User: The target is an MmcQ/YjbR family DNA-binding protein from the Rhizobium/Agrobacterium group.

Target sequence: MTDSVDTIYARLKRLSAEANLPGVEESTSYGNPALKVGGKSFVAVKNNETVVLSVSIDDKERLIEMAPDIYYQTDHYVGWPSLPLRAGEISDAELKERLIGAWRFRAPKKLAARFQG

Starting nanobody, numbered sequentially: DVQLVESGGGLVQAGGSLRVSCAASGRTRDILVMGWFRQAPGKEREFVAAIVWPTGSTYYADSVKGRFTISRDSAKNTVYLQMNSLKPEDTAVYYCAADFYYDEDYVPTEENFDYWGQGTQVTVSS

Modelled complex:
């Protein structure tokens, strides 16, 4: 085991900062360390192996199909726009892209519009 | 993204009943909460009722509890508000709203809802 909840959370914070995501706040979601934008959680650390990402249902299904070594779901997550991923299997480059997408999924429309500008 | 279309408003006598409907289209798979707000002339828009789409859990404003029932038809992407025992103070434009977000601390406030319908008028005469 090469990661901890604290190490994974630090990774999420670092990659979000590198992507210049505005309005990101540290918080909790269902008792787990999370990052929020506009009061809405877009990513959380479930445990020492798993990050849960906010994505559309369509994107969740696509990512699981394309990269099942990284992305998965249990019955618990079916029907929700929540996507577990294996932190140890995802590169920083891909995780940064997923964080940008999750942030955009949750961000207030006005804030999201400024980000691309 | 999401379009919401209300229907079923009208004129009704006090003590009567009316059902309003809201059909959602577009990016409906991601909807987690649908609800109703209302705005009487000269007043702030206020919460009426909401339903959590995956679970069916419901929320009601105190002023409508026991009189109004929110329900859903998942196959039609439609939410309904059955309004019974109507009073003149229920007169308002009723707005359908949708939210893609839900968490353990959810409170159905106007600020949580990103998508809104055009509204339907409900008038309750004395």
């Amino acid at each position: 085991m090469t990661d901890s909840v604290d190490t994974i959370y630090a990774r999420l914070k670092r990659l979000s900062a590198e992507a210049n995501l505005p309005g990101v706040e540290e918080s909790t979601s269902y008792g787990n360390p999370a990052l929020k934008v506009g009061g809405k959680s877009f990513v959380a650390v479930k445990n020492n192996e798993t990050v849960v990402l906010s994505v559309s249902i369509d994107d969740k299904e696509r990512l699981i199909e394309m990269a099942p070594d990284i992305y998965y779901q249990t019955d618990h997550y079916v029907g929700w726009p929540s996507l577990p991923l294996r932190a140890g299997e995802i590169s920083d480059a891909e995780l940064k892209e997923r964080l940008i997408g999750a942030w955009r999924f949750r961000a207030p429309k006005k804030l999201a519009a400024r980000f691309q500008g | 993204d999401v379009q919401l279309v209300e229907s079923g408003g009208g004129l009704v006598q006090a003590g009567g009943s009316l059902r309003v409907s809201c059909a959602a289209s577009g990016r409906t798979r991601d909807i987690l909460v649908m609800g109703w707000f209302r705005q009487a002339p000269g007043k702030e828009r206020e919460f009426v009722a909401a339903i959590v789409w995956p679970t069916g859990s419901t929320y009601y404003a105190d002023s409508v509890k026991g009189r109004f029932t929110i329900s859903r038809d998942s196959a039609k992407n439609t939410v309904y508000l059955q309004m019974n025992s109507l009073k003149p103070e229920d007169t308002a434009v009723y707005y359908c709203a949708a939210d893609f977000y839900y968490d353990e601390d959810y409170v159905p406030t106007e600020e949580n809802f990103d998508y809104w319908g055009q509204g339907t008028q409900v008038t309750v005469s004395s």

Reply: All structures and binding outcomes here are computed predictions, not measurements.

User: The binder's Arg29 forms salt bridges with target Asp58 and Glu61, its Tyr101 lies against target Lys40, Ser41 and Arg106, and its Glu104 hydrogen-bonds to target Tyr30. Do Arg29Lys, Tyr101Asp and Glu104Val together weaken binding?

Reply: Yes, predicted binding is far weaker, and no reliable pose emerges. Lysine keeps the charge with less reach, aspartate lacks the ring, and valine has no polar side chain, so any could be responsible.

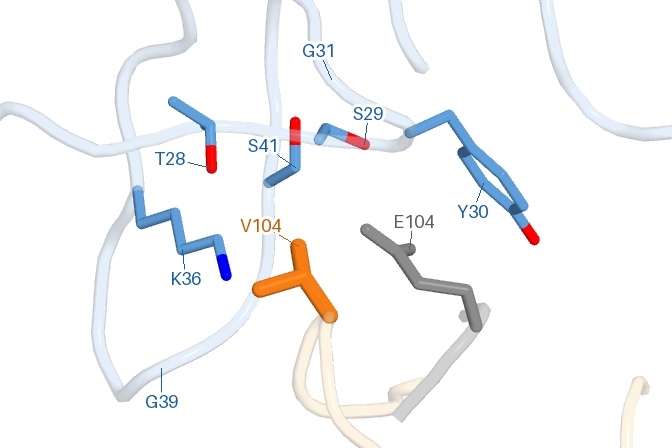
Glu104Val overlaid on the parent's pose near target Tyr30, with the old side chain gray, the new one orange and target residues blue. Dashes in these pictures mark polar contacts in a single prediction; the text follows the consensus of the predictions, so the two can differ.

User: Consider Tyr102Ser, Asp114Asn and Tyr115Phe. Tyr102 rests on target Trp80, Asp114 pairs with target Lys40, and Tyr115 grazes target Lys109. Does this step raise, lower or preserve binding?

Reply: It lowers predicted binding. Phe115 settles against Lys109, but Ser102 only brushes target Tyr30, and neutral Asn114 loses the salt bridge. The lost ring contact and charge pair may outweigh the gain.

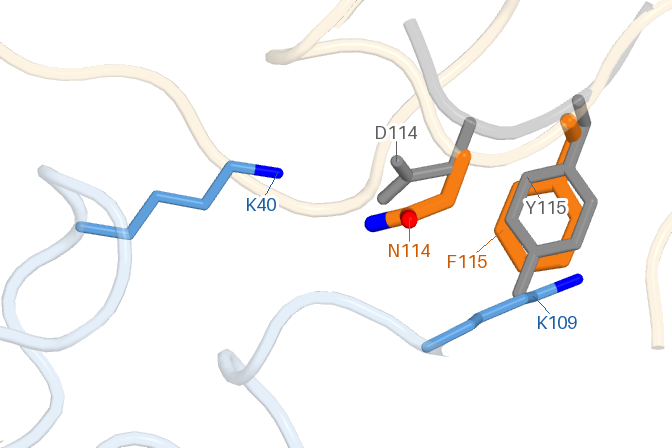
Asp114Asn and Tyr115Phe beside target Lys40 and Lys109.

User: In the binder's CDR3, Phe100 makes a backbone hydrogen bond to target Arg106. Should I expect Phe100Arg to boost binding?

Reply: Yes, a large boost is predicted, and this becomes the parent sequence. Arg100 keeps that bond, lies against target Phe105 and hydrogen-bonds to its backbone. A long side chain with a hydrogen-donating tip probably suits this helix, offering a bond that phenylalanine's ring cannot. Elsewhere, binder Asp103 meets target Tyr30 and binder Asn112 bonds to target Lys40, while binder Glu104 loses one bond to Tyr30.

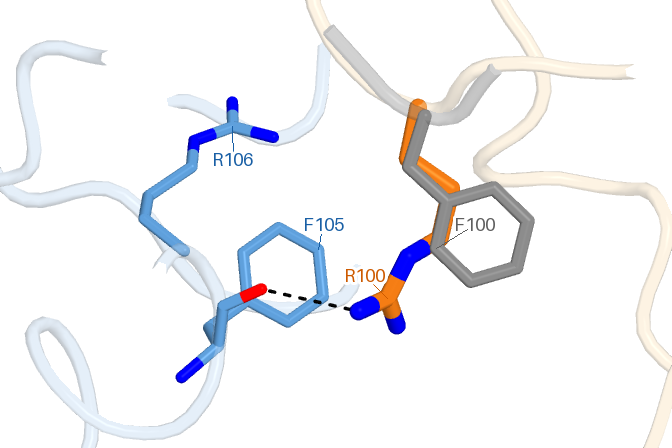
Phe100Arg beside target Phe105 and Arg106.

User: Binder residues Tyr102, Glu104 and Asn112 contact target Trp80, Tyr30 and Lys40, respectively. Does a variant with Tyr102Pro, Glu104Tyr and Asn112Leu gain or lose affinity against the parent sequence?

Reply: It loses a great deal of predicted affinity and has no dependable pose. Proline may distort CDR3, or tyrosine may crowd the target's Tyr30 loop, but the three effects cannot be separated.

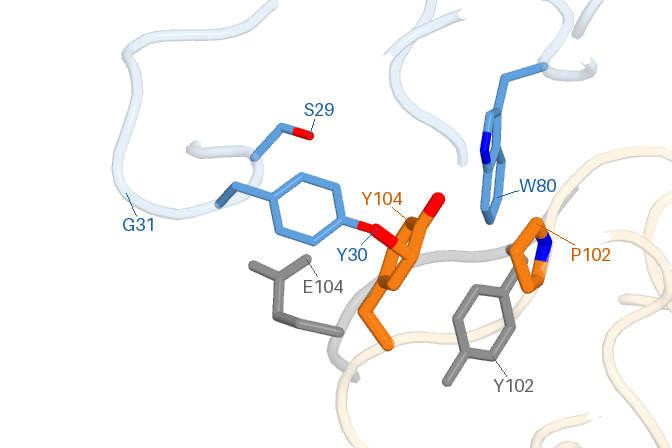
Glu104Tyr and Tyr102Pro near target Tyr30 and Trp80.

User: Binder Asn112 leans on target Lys40 and hydrogen-bonds to it through its backbone. What would you expect from Asn112Met?

Reply: Expect roughly unchanged binding, so the parent sequence stays. Met112 keeps both contacts, presumably because the bond does not need asparagine's side chain.

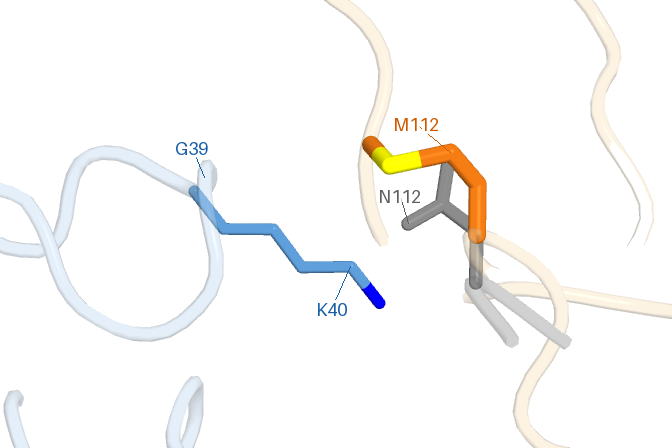
Asn112Met beside target Gly39 and Lys40.

User: In CDR1, Leu32 sits against target Trp80 and Pro81. I wonder whether Leu32Trp makes a weaker binder.

Reply: Yes, a much weaker one in the predictions, with no trustworthy pose. The space beside this target loop is probably too tight for tryptophan's double ring.

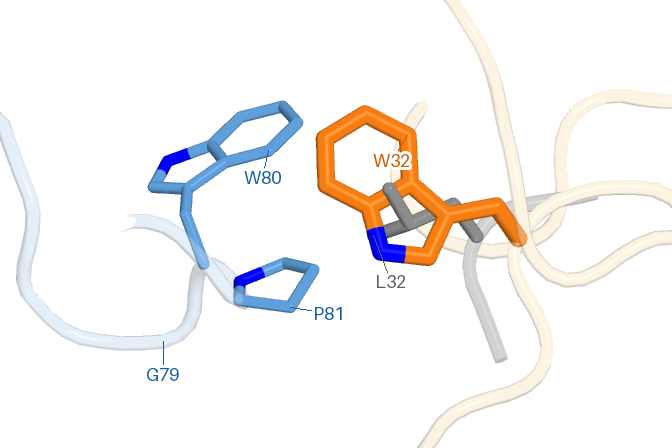
Leu32Trp near target Gly79, Trp80 and Pro81.

User: Consider Arg29Tyr. The binder's arginine lies on target Ile57 while pairing with Asp58 and Glu61. Does binding rise, fall or hold?

Reply: Predicted binding falls sharply, and the binder cannot be placed with confidence. Uncharged tyrosine cannot form those salt bridges, so this acidic helix appears to depend on a positive partner.

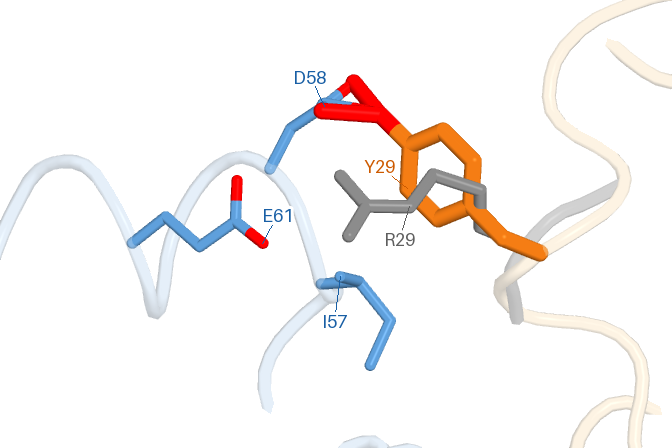
Arg29Tyr near target Ile57, Asp58 and Glu61.

User: Should I expect a boost from Leu32Ala, Tyr102Phe and Asn112Met? Leu32 and Tyr102 both touch target Trp80, and Asn112 bonds to target Lys40.

Reply: Yes, a boost is predicted, and all three enter the parent sequence. Ala32 still touches Trp80, Phe102 only skims target Tyr30, and Met112 keeps the backbone bond. In the binder's CDR2, Val52 now reaches Trp80 and Pro54 reaches target Gly79, although binder Asp103 and Glu104 loosen their hold on Tyr30.

Alanine may let the Trp80 loop nestle closer, which would fit the result with tryptophan. Asn112Met changed little alone, but the other two replacements are not isolated.

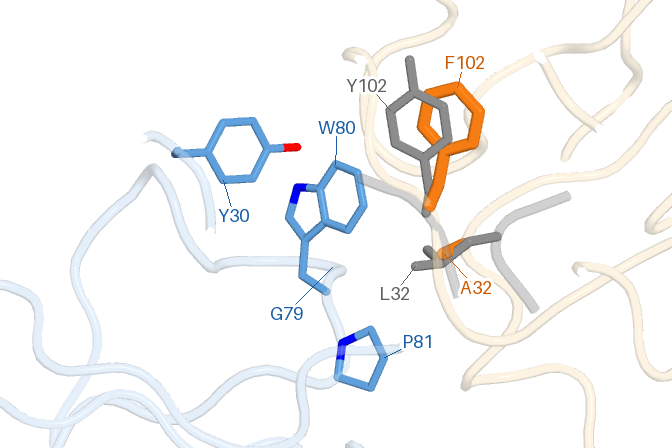
Leu32Ala and Tyr102Phe near target Tyr30, Trp80 and Pro81.

User: Binder Glu104 and Asp105 now only graze target Tyr30, and binder Val107 has no lasting contact. Do Glu104Asp, Asp105Thr and Val107Thr gain or lose affinity?

Reply: Neither; predicted affinity is about the same, and the parent sequence stays. Asp104 still grazes Tyr30, while neither threonine holds a contact, so this stretch seems to contribute little in this pose.

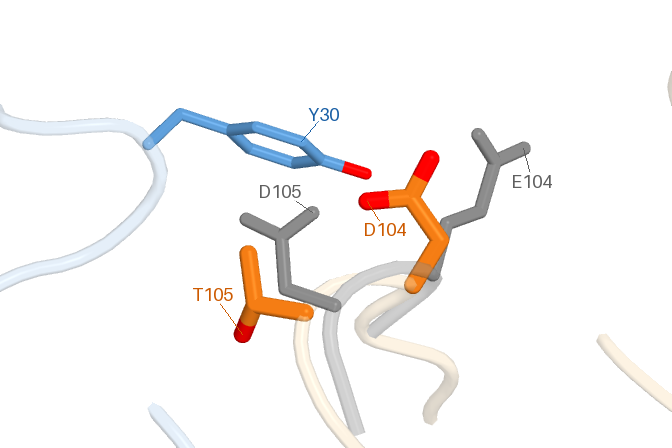
Glu104Asp and Asp105Thr near target Tyr30.

User: What would you expect from Arg100Phe, Phe102Tyr and Met112Asn? Arg100 bonds to target Phe105 and Arg106, Phe102 skims target Tyr30, and Met112 bonds to target Lys40.

Reply: Expect much weaker binding. Tyr102 returns to target Trp80, but Asn112 hardly reaches Lys40, and Phe100 touches Phe105 without bonding to its backbone. Losing arginine is the likeliest cause, given its earlier effect alone. This variant is the starting design plus Leu32Ala, so that alanine cannot sustain the gains by itself.

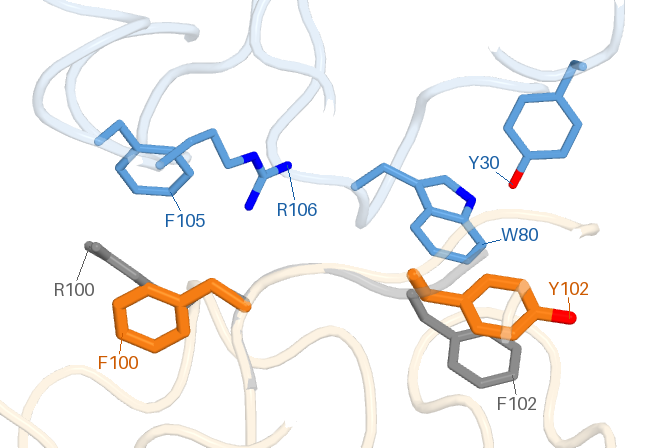
Arg100Phe and Phe102Tyr near target Tyr30, Trp80, Phe105 and Arg106.

User: Binder Glu104 has just that faint contact with target Tyr30. Does Glu104Asp alone make a weaker binder?

Reply: Not weaker, just about equivalent in the predictions, and it is not kept. The shorter acid makes the same faint contact, so length probably matters little here.

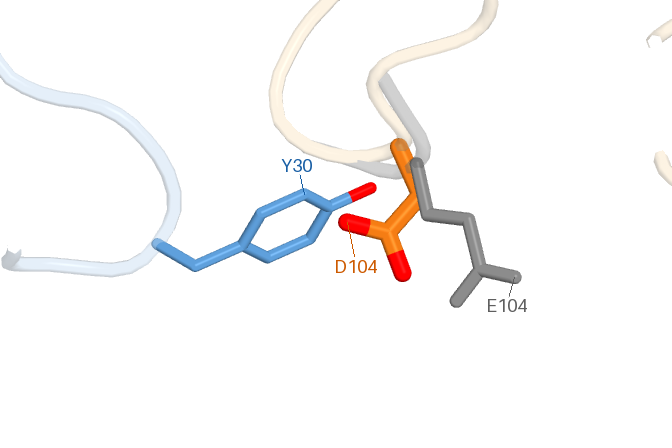
Glu104Asp beside target Tyr30.

User: Consider Asp30Tyr, Asp99Ser and Phe102Tyr. Binder Asp30 bonds to the backbone of target Ile57 and touches Ser56 and Phe105, Asp99 pairs with target Lys40, and Phe102 skims target Tyr30. Is binding raised, lowered or preserved?

Reply: It is greatly lowered in the model, which finds no convincing pose. Tyrosine may not fit aspartate's small polar site, and serine cannot balance Lys40's charge. Either could matter, though neither is tried alone.

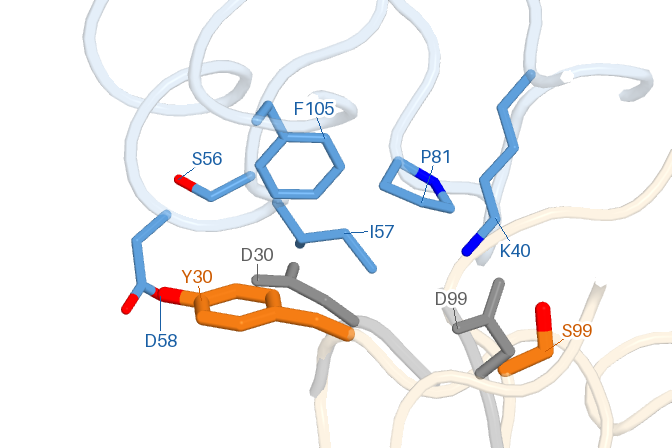
Asp30Tyr and Asp99Ser overlaid on the parent's pose near target Lys40, Ser56, Ile57 and Phe105.

User: Should I expect Glu104Asp, Asp105Thr and Pro108Leu to boost binding? The first two old residues brush target Tyr30, while Pro108 makes no steady contact.

Reply: Yes, a boost is predicted, and this is the new parent sequence. Asp104 lies against Tyr30 and bonds to its backbone, and Thr105 bonds to target Lys36. Binder Asp103 gains contacts with target Ser29 and Tyr30, and binder Asp30 with target Pro81.

Leu108 itself has no steady contact. Since the other two replacements gave no gain alongside Val107Thr, removing proline may let CDR3 settle differently, but that is an inference.

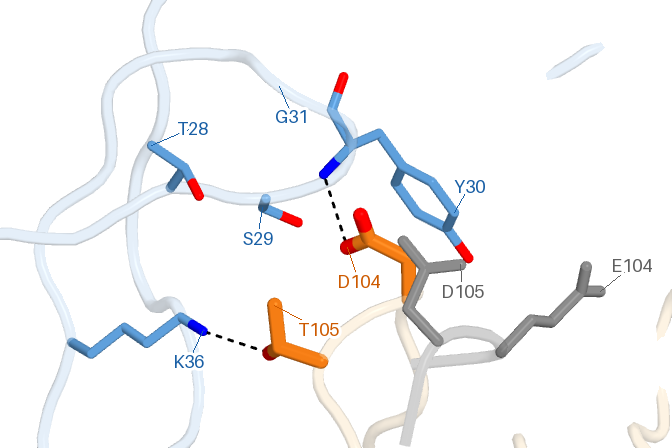
Glu104Asp and Asp105Thr near target Ser29, Tyr30 and Lys36.

User: Binder Arg29 still pairs with target Asp58 and Glu61, Phe102 brushes target Tyr30 and Trp80, and Asp104 bonds to Tyr30. Do Arg29Tyr, Phe102Tyr and Asp104Gly gain or lose affinity?

Reply: They lose much of the predicted affinity, leaving no reliable pose. Arg29Tyr did the same alone and may be sufficient, so this step says little about the other two.

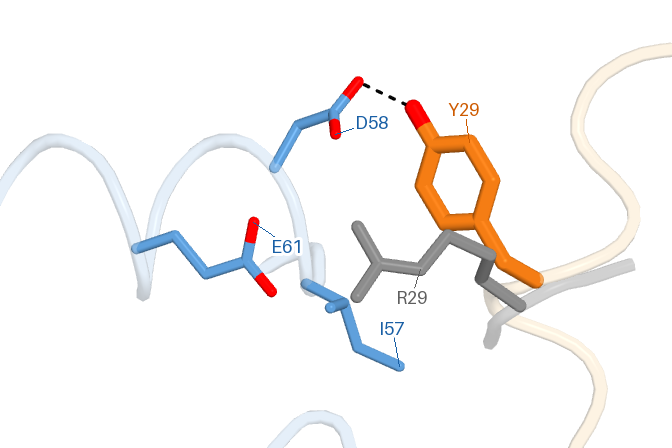
Arg29Tyr beside target Ile57, Asp58 and Glu61.

User: What would you expect from Arg29Phe, Tyr101Asp and Asp103Asn? Arg29 holds the target's acidic pair, Tyr101 lies against target Lys40, Ser41 and Arg106, and Asp103 bonds to target Ser29 and pairs with Lys36.

Reply: Expect far weaker binding, again without a credible pose. The replacements remove the charges behind three salt bridges and a well-seated ring, and the share of each is unknown.

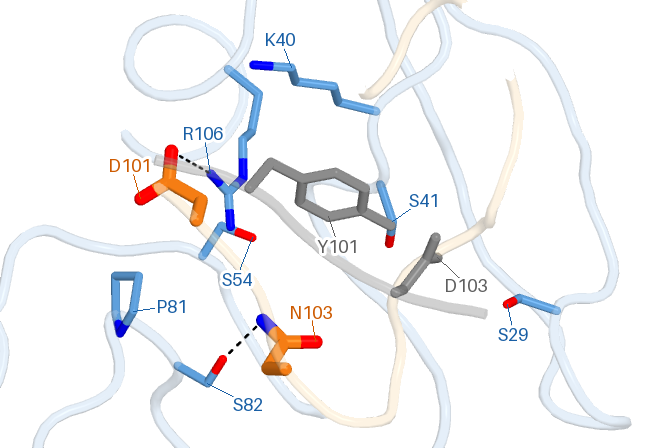
Tyr101Asp and Asp103Asn near target Ser29, Lys40, Ser41 and Arg106.

User: Which design is best overall, and what does this target want?

Reply: The best carries Leu32Ala, Phe100Arg, Tyr102Phe, Glu104Asp, Asp105Thr, Pro108Leu and Asn112Met. It has a confidently modelled interface and is predicted to bind far better than the starting nanobody.

Final sequence: DVQLVESGGGLVQAGGSLRVSCAASGRTRDIAVMGWFRQAPGKEREFVAAIVWPTGSTYYADSVKGRFTISRDSAKNTVYLQMNSLKPEDTAVYYCAADRYFDDTYVLTEEMFDYWGQGTQVTVSS

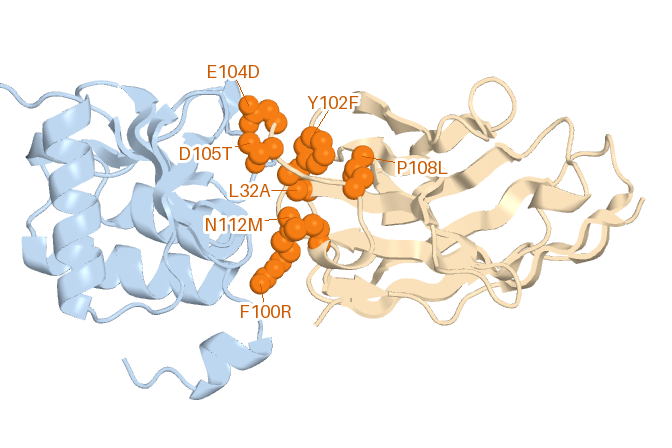
The final complex, with the target pale blue, the binder pale orange and side chains that differ from the start as orange spheres.

The predictions most clearly favor two binder arginines: Arg29 facing target Asp58 and Glu61, and Arg100 reaching the backbone of target Phe105. They also favor a small residue at binder position 32, beside target Trp80.

With less certainty, because the evidence comes from combined replacements, they favor keeping binder Asp30 at the backbone of target Ile57, the ring of Tyr101 against target Ser41 and Arg106, and Asp99 and Asp114 around target Lys40. Short polar side chains at binder positions 103 to 105 suit target Ser29, Tyr30 and Lys36, perhaps helped by replacing proline at binder position 108. Position 112 accepts asparagine or methionine.

The predictions argue against aromatic rings in place of either arginine, extra bulk at position 32, and removing the acids that face the target's lysines.